# Designing a minibinder against an HPr family phosphocarrier protein

The target is an HPr family phosphocarrier protein from Lachnospiraceae.

Target sequence: MERFYHKIQSGVGLHARPASMLVQQTQKYDSRISIEYGSKFVNAKSIMSVFSLAAGQGAEICIVIEGNDEKKAAEELKEFCHKNI

Starting binder sequence: SSSSSNSEKLRNLRKALKIAKKYLKSLEETGKPTTDDDDDDATEFTVEEGKKIARKLIRSAEKEIRELL

Backbone model:
């Protein structure tokens, strides 16, 4: 199991574009990928669930990854989030 | 504009739009909170919450698509 935290840098938060970009990235991996934010824990491969987080700028989310490619997924998602959200 | 192509952005937005519209249509026609076969995502939302989220996502995605076209 891999976990990492990311603070949303986008001035608009997880709107349709950044949310869809994140979902597209997470769907590249076989691992189960989830996002924790506040009391919410959602499937990071579901656009409805990710958008429902309503995570704004400065929100700190935790990405949880479990599966065969979890280490690769964690490394690539850390870089993706740092560059894009 | 400078770092990624508009066609990739449009594809992602159109996919999000399709999912949200399908979800909303299912709620309006059946009162069920799920859209994709028997998948488990629907357990997070009441019917009214799901409609609000879907409508907001549709509106946001349509606006961004128009700005890219």
């Amino acid at each position: 199991m891999e976990r990492f935290y990311h603070k949303i840098q986008s001035g608009v938060g997880l709107h349709a574009r950044p949310a869809s970009m994140l979902v597209q990235q997470t769907q590249k991996y076989d691992s189960r990928i989830s996002i924790e934010y506040g009391s919410k824990f959602v499937n990071a491969k579901s656009i409805m669930s990710v958008f429902s987080l309503a995570a704004g700028q400065g929100a700190e989310i935790c990405i949880v990854i479990e599966g065969n490619d979890e280490k690769k997924a964690a490394e690539e998602l850390k870089e993706f989030c740092h560059k894009n959200i | 504009s400078s770092s990624s192509s508009n066609s990739e952005k449009l594809r992602n937005l159109r996919k999000a739009l399709k999912i949200a519209k399908k979800y909303l249509k299912s709620l309006e026609e059946t009162g069920k909170p799920t859209t994709d076969d028997d998948d488990d995502d629907a357990t997070e939302f009441t019917v009214e919450e799901g409609k609000k989220i879907a409508r907001k996502l549709i509106r946001s995605a349509e606006k961004e698509i128009r700005e890219l076209l």

All structures and effects on binding described here are computed, not measured.

1. The first design carries D39E in the binder's acidic loop, where the aspartate has no stable contact with the target. Predicted affinity increases, and the mutation is kept. E39 lies against target S46 and hydrogen-bonds to it, while binder T43 gains a backbone hydrogen bond to target S49. The extra methylene probably lets the carboxylate reach a partner that aspartate could not.

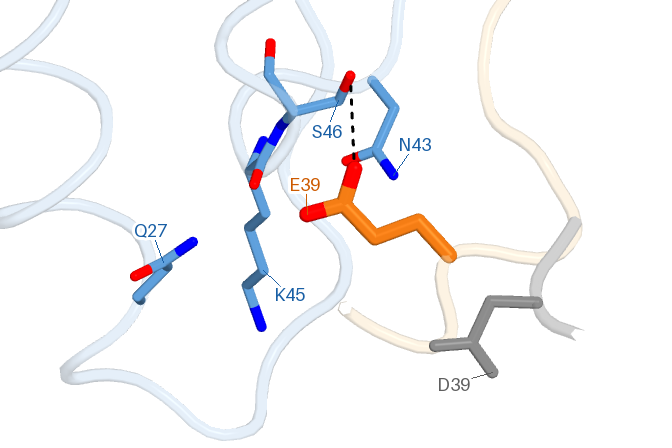
D39E near target Q27, N43, K45 and S46, with the old binder superposed on the new pose (old side chain gray, new orange, target residues blue). Only one of the repeated predictions is pictured each time, with dashes for its possible hydrogen bonds; only those that persist from model to model count as bonds in the text.

2. K9D reverses a charge in the binder's first helix, at a lysine that makes no lasting target contact. This design scores above the best so far and replaces it. D9 forms a salt bridge with target R17, while binder E64 loses its own bridge to that residue. Placing an acid instead of a base beside the arginine plausibly outweighs the loss.

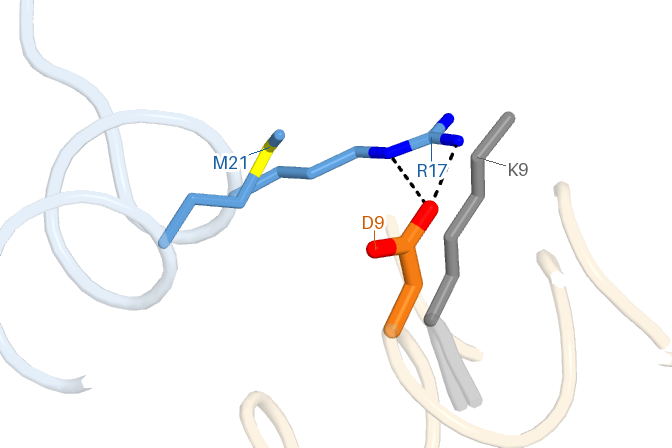
K9D with target R17 and M21.

3. I53V shortens a side chain in the second helix that rests against target M48 and S52. Predicted affinity is essentially unchanged, and the mutation is set aside. Valine keeps both contacts, and binder E8 now meets target Q24. The additional carbon of isoleucine seems dispensable.

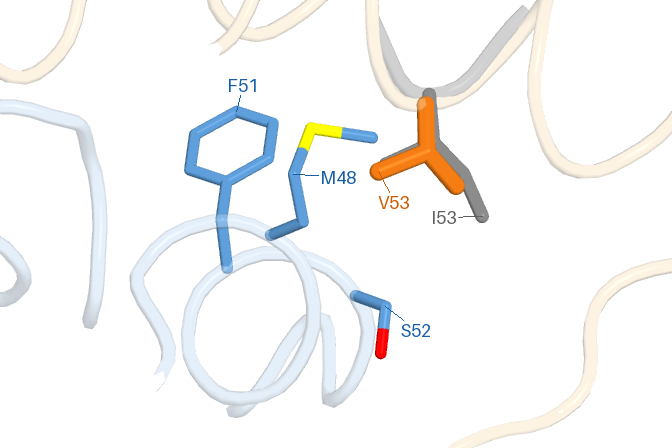
I53V with target M48, F51 and S52.

4. Near the end of the second helix, L68W replaces a leucine lying along target R17. The mutation is expected to hurt and is dropped. Tryptophan touches the same arginine without finding another partner, and binder T43 loses a hydrogen bond to target S49. The bulkier ring may shift the binder on the target, although the contacts do not establish this.

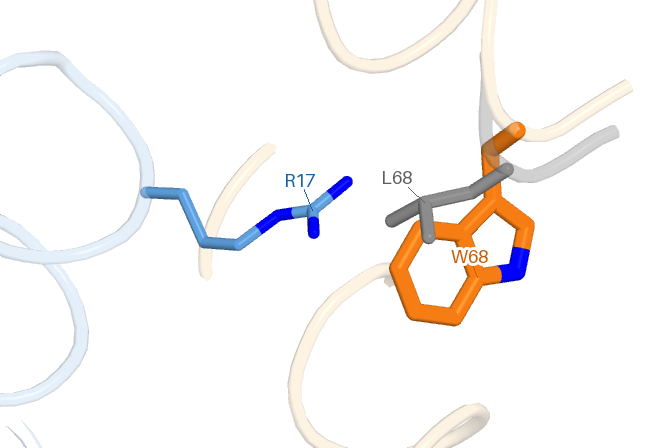
L68W with target R17.

5. A20P/A42F changes two alanines, one in the first helix that grazes target M48 and one in the loop that grazes target N43. The design scores below the best so far and is discarded. P20 remains marginal, while F42 settles against target M48. Binder I19, E39 and D40 gain contacts with target M48, K45 and S46 respectively, but the hydrogen bond from binder T43 to target S49 and the contact of binder L68 with target R17 disappear. Proline may strain the helix, though its effect cannot be separated from that of the phenylalanine.

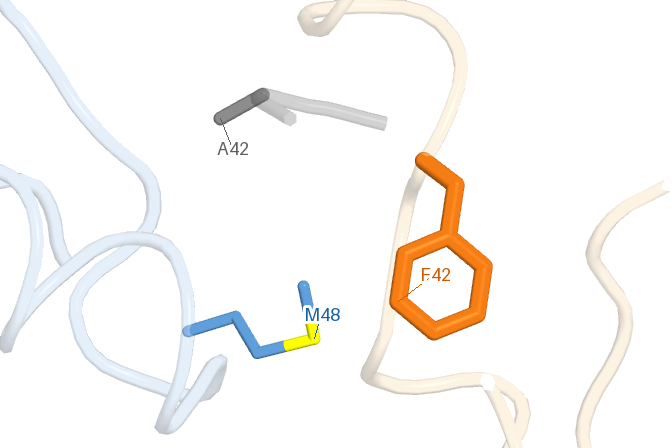
A42F with target M48, the old binder superposed on the new pose.

6. D38E/I53V/E64D combines three conservative mutations. In the loop, D38 has no stable target contact. In the second helix, I53 meets target M48 and S52, and E64 lies against target R17 while hydrogen-bonding to the backbone of target A16 and R17. Predicted affinity increases, and all three are carried forward. E38 only brushes target K45 and S46, V53 keeps its partners, and D64 adds a hydrogen bond to target H15 while retaining the glutamate's contacts. The shorter acid may fit this site more closely, but with only I53V tested alone, the gain cannot be assigned to one mutation.

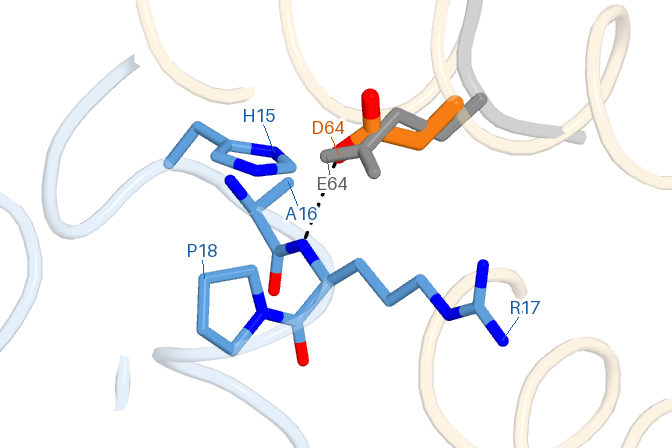
E64D with target H15, A16, R17 and P18.

7. L13I/D41N/L57T alters both helices and the loop. Binder L13 touches target A16 and R17, D41 skims target N43, and L57 sits against target A16, I47 and F51. The design scores far below the best so far and is not kept. On the target, I13 retains only R17, T57 retains only F51, and N41 has no lasting partner. Binder A54 also loses target M48. The likeliest cause is thinner hydrophobic packing, since both new helical residues branch at the β-carbon and threonine is also smaller and polar, but the individual costs are unknown.

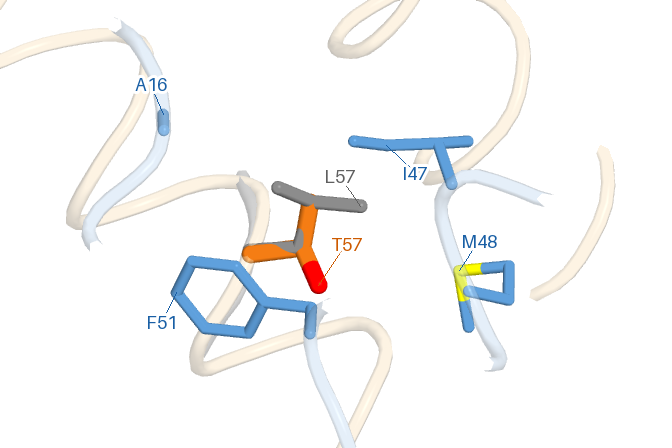
L57T with target A16, I47, M48 and F51.

8. K56R exchanges one long basic residue for another in the second helix, where the lysine lies across target F51. Predicted affinity holds steady, so lysine stays. Arginine makes the same contact, suggesting that either aliphatic stem can cover the ring.

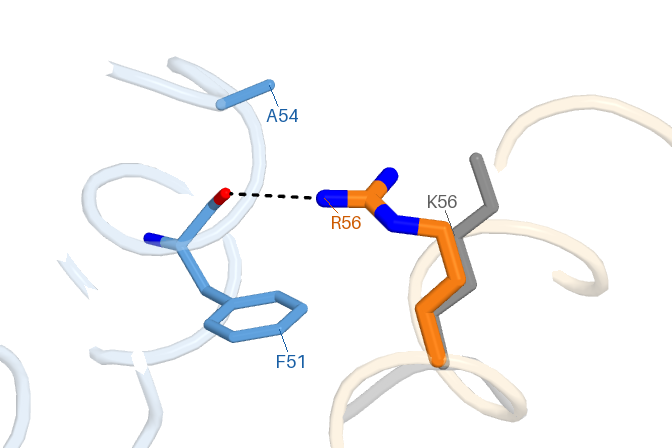
K56R with target F51 and A54.

9. D64V removes the carboxylate that hydrogen-bonds to target H15 and to the backbone of target A16 and R17, from a residue that also leans on R17. Predicted affinity decreases, and aspartate is retained. Valine still touches the arginine but makes none of the hydrogen bonds, and a new contact between binder D41 and target N43 does not compensate. This site appears to need an acceptor for the backbone amides exposed at the start of the target's helix.

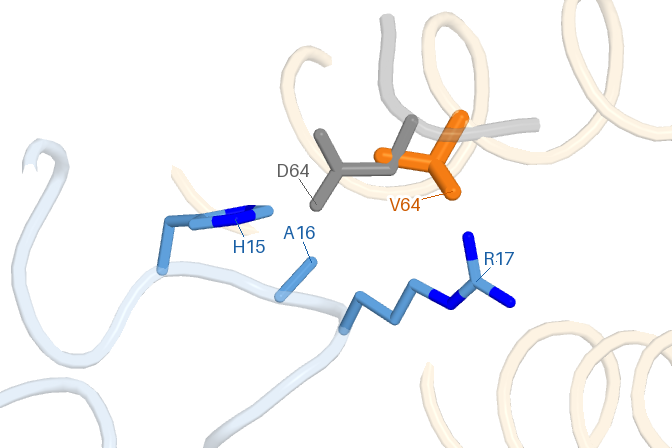
D64V with target H15, A16 and R17.

10. N12Y/S60R enlarges one residue in each helix. Binder N12 contacts target Q24, while S60 touches target F51 and hydrogen-bonds to the backbone of target A16. The pair is expected to hurt and is not adopted. Y12 spreads over target S20 and Q24, and R60 reaches target H15 as well as F51. However, the bond to the A16 backbone is gone, as is the one between binder D64 and target H15. Arginine may crowd this polar site, although a cost from tyrosine cannot be excluded.

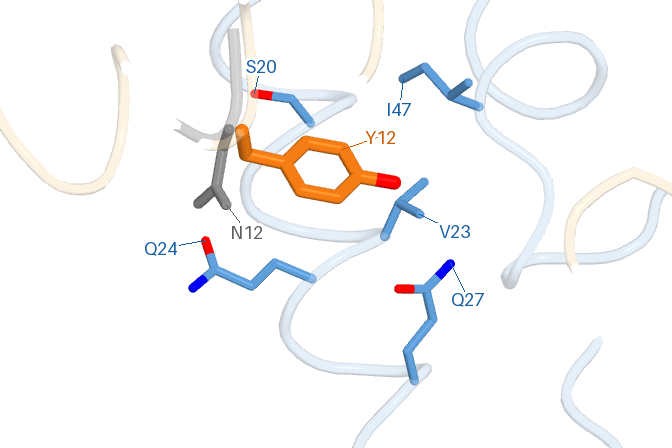
N12Y with target S20, V23, Q24, Q27 and I47.

11. S2L/D40K changes a serine near the binder's N-terminus that has no stable target contact, and a loop aspartate whose backbone hydrogen-bonds to target N43. The design scores above the best so far and takes its place. Neither new residue engages the target steadily. Elsewhere, binder D9 gains target M21 and binder N12 gains target S20, while binder E8 loses a hydrogen bond to target Q24. The first helix may sit slightly differently, but the contacts do not explain how either mutation contributes.

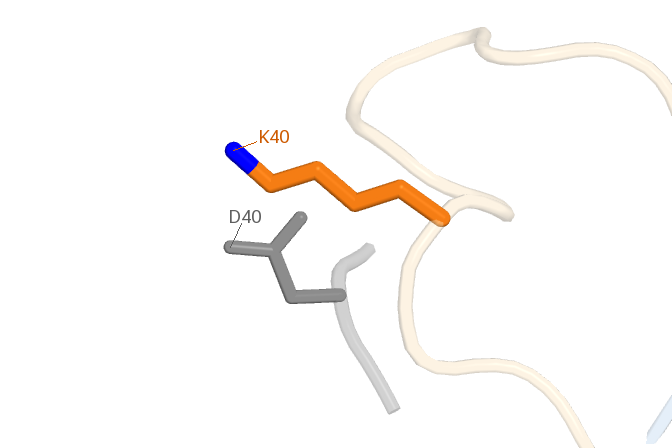
D40K, with no target residue close enough to be drawn.

12. K56R/K63R replaces two lysines in the second helix, the first resting on target F51 and the second lacking a steady partner. Predicted affinity is about the same, and neither mutation is kept. R56 preserves the contact with F51, and R63 only grazes target H15, apparently too lightly to matter.

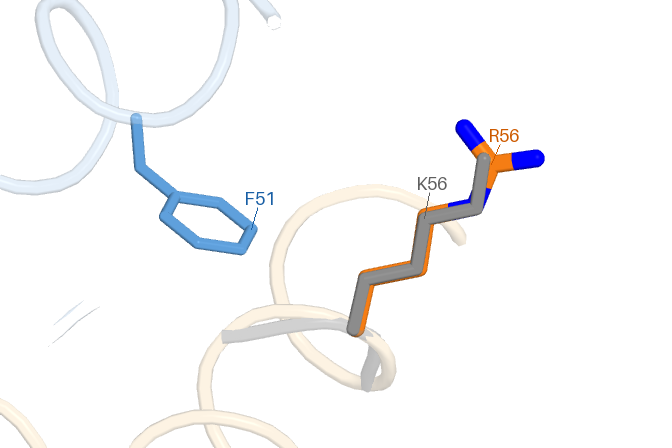
K56R with target F51.

13. K56R is now made alone in the background that includes S2L/D40K, where the lysine still meets target F51. The design scores level with the best so far, which stands. Arginine again covers the ring without adding a partner, consistent with the two residues being interchangeable here.

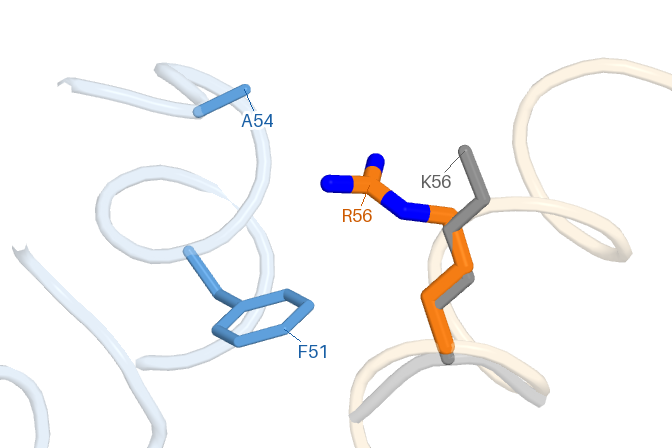
K56R with target F51 and A54.

14. In the first helix, K18R replaces a lysine with no persistent target contact. It is expected neither to help nor to hurt, and is left out. Arginine also stays clear of the target, so a swap that preserves charge probably has little to act on.

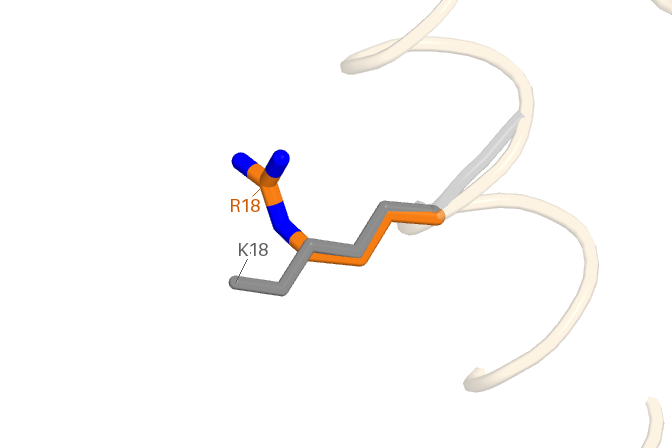
K18R, with no target residue near enough to be shown.

15. A20W puts a large aromatic residue in the first helix, where alanine lightly touches target M48. Predicted affinity decreases sharply, and the mutation is rejected. W20 presses against target I47, and binder D9 and F45 gain packing contacts with target R17 and S49 respectively. Meanwhile, binder D9, N12 and L13 lose their respective contacts with target M21, S20 and A16. The indole probably lacks room and wedges the helix out of position.

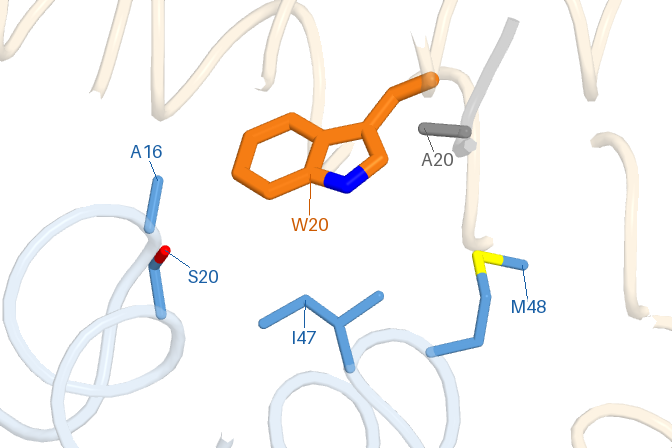
A20W with target A16, S20, I47 and M48.

16. G50Q/K56R changes two residues of the second helix, a glycine that skims target M48 and the lysine on target F51. The design scores below the best so far and is dropped. Both positions keep their contacts, but the loop rearranges. Binder E38 gains hydrogen bonds to target N43 and a contact with target K45, whereas binder T43 loses its hydrogen bonds to target S49 and binder F45 leaves target M48. Since K56R alone is neutral in this background, G50Q is the likely cause, perhaps because its side chain displaces the loop.

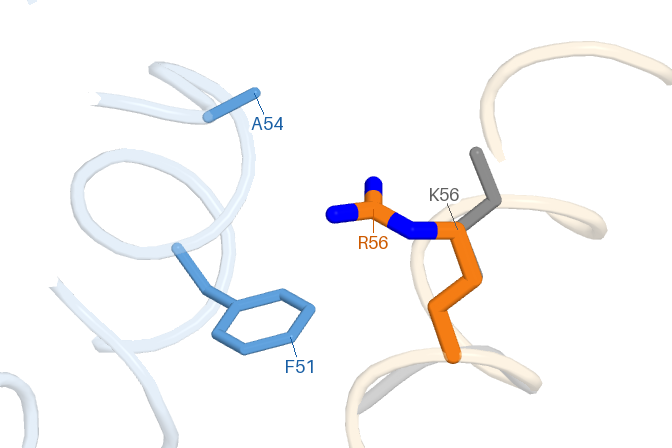
K56R with target F51 and A54.

17. T43A/F45M alters two loop residues. Binder T43 hydrogen-bonds to target S49 through both backbone and side chain, and F45 lies against target M48 and S52. Predicted affinity changes little, and the pair is not carried forward. A43 keeps the backbone bond and nestles against target V42 and S49, while M45 only brushes M48 and S52, and binder A54 loses target M48. The new alanine contacts may offset these losses, or the original side chains may contribute only modestly.

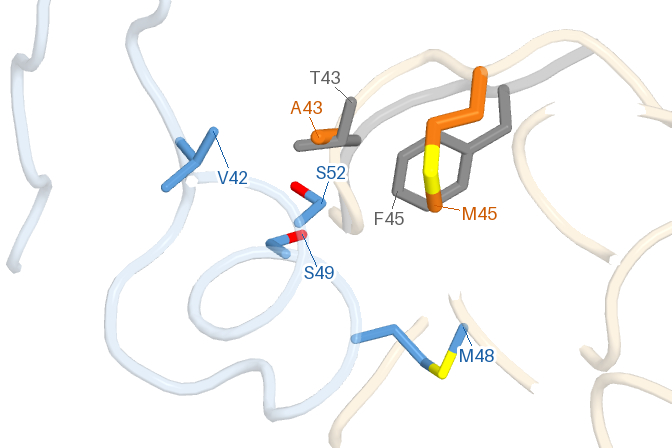
T43A/F45M with target V42, M48, S49 and S52.

The best design overall is design 11, which carries S2L/K9D/D38E/D39E/D40K/I53V/E64D. It scores far above the starting binder, and its interface is predicted with confidence.

Final binder sequence: SLSSSNSEDLRNLRKALKIAKKYLKSLEETGKPTTDDEEKDATEFTVEEGKKVARKLIRSAEKDIRELL

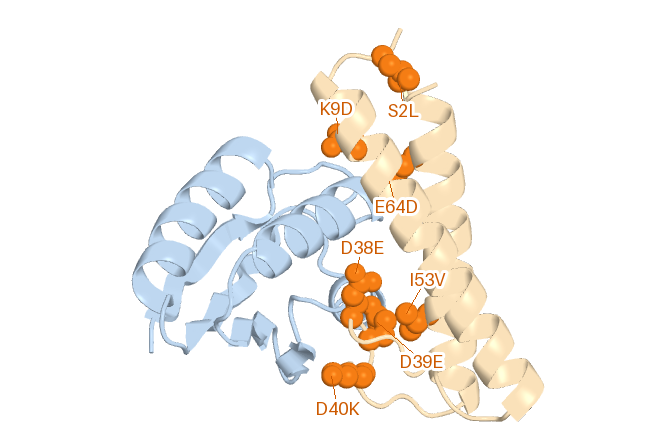
The final complex, with the target pale blue, the binder pale orange and the side chains that differ from the start shown as orange spheres.

The predictions favor a binder that surrounds target R17 with acids and covers the neighboring hydrophobic patch. Aspartate at binder position 9 forms the salt bridge, and aspartate at 64 hydrogen-bonds to target H15 and the adjacent backbone, with a small serine at 60 bonding alongside it. The patch formed by target I47, M48 and F51 is covered by binder A16, I19, Y23, V53, A54 and L57. Leucine appears well suited to binder positions 13, 57 and 68, while 53 accepts valine or isoleucine and 56 accepts lysine or arginine. In the binder's loop, the predictions favor glutamate at 39 to reach target S46, and a conformation that keeps the backbone of residue 43 bonded to target S49.

They disfavor tryptophan at binder positions 20 and 68, valine in place of the acid at 64, and probably glutamine at 50. Proline at 20, phenylalanine at 42, large residues at 12 and 60, and β-branched residues at 13 and 57 also warrant caution, although these were tested only in combinations. Added bulk is generally expected to hurt where its new contacts come at the expense of existing hydrogen bonds or close packing.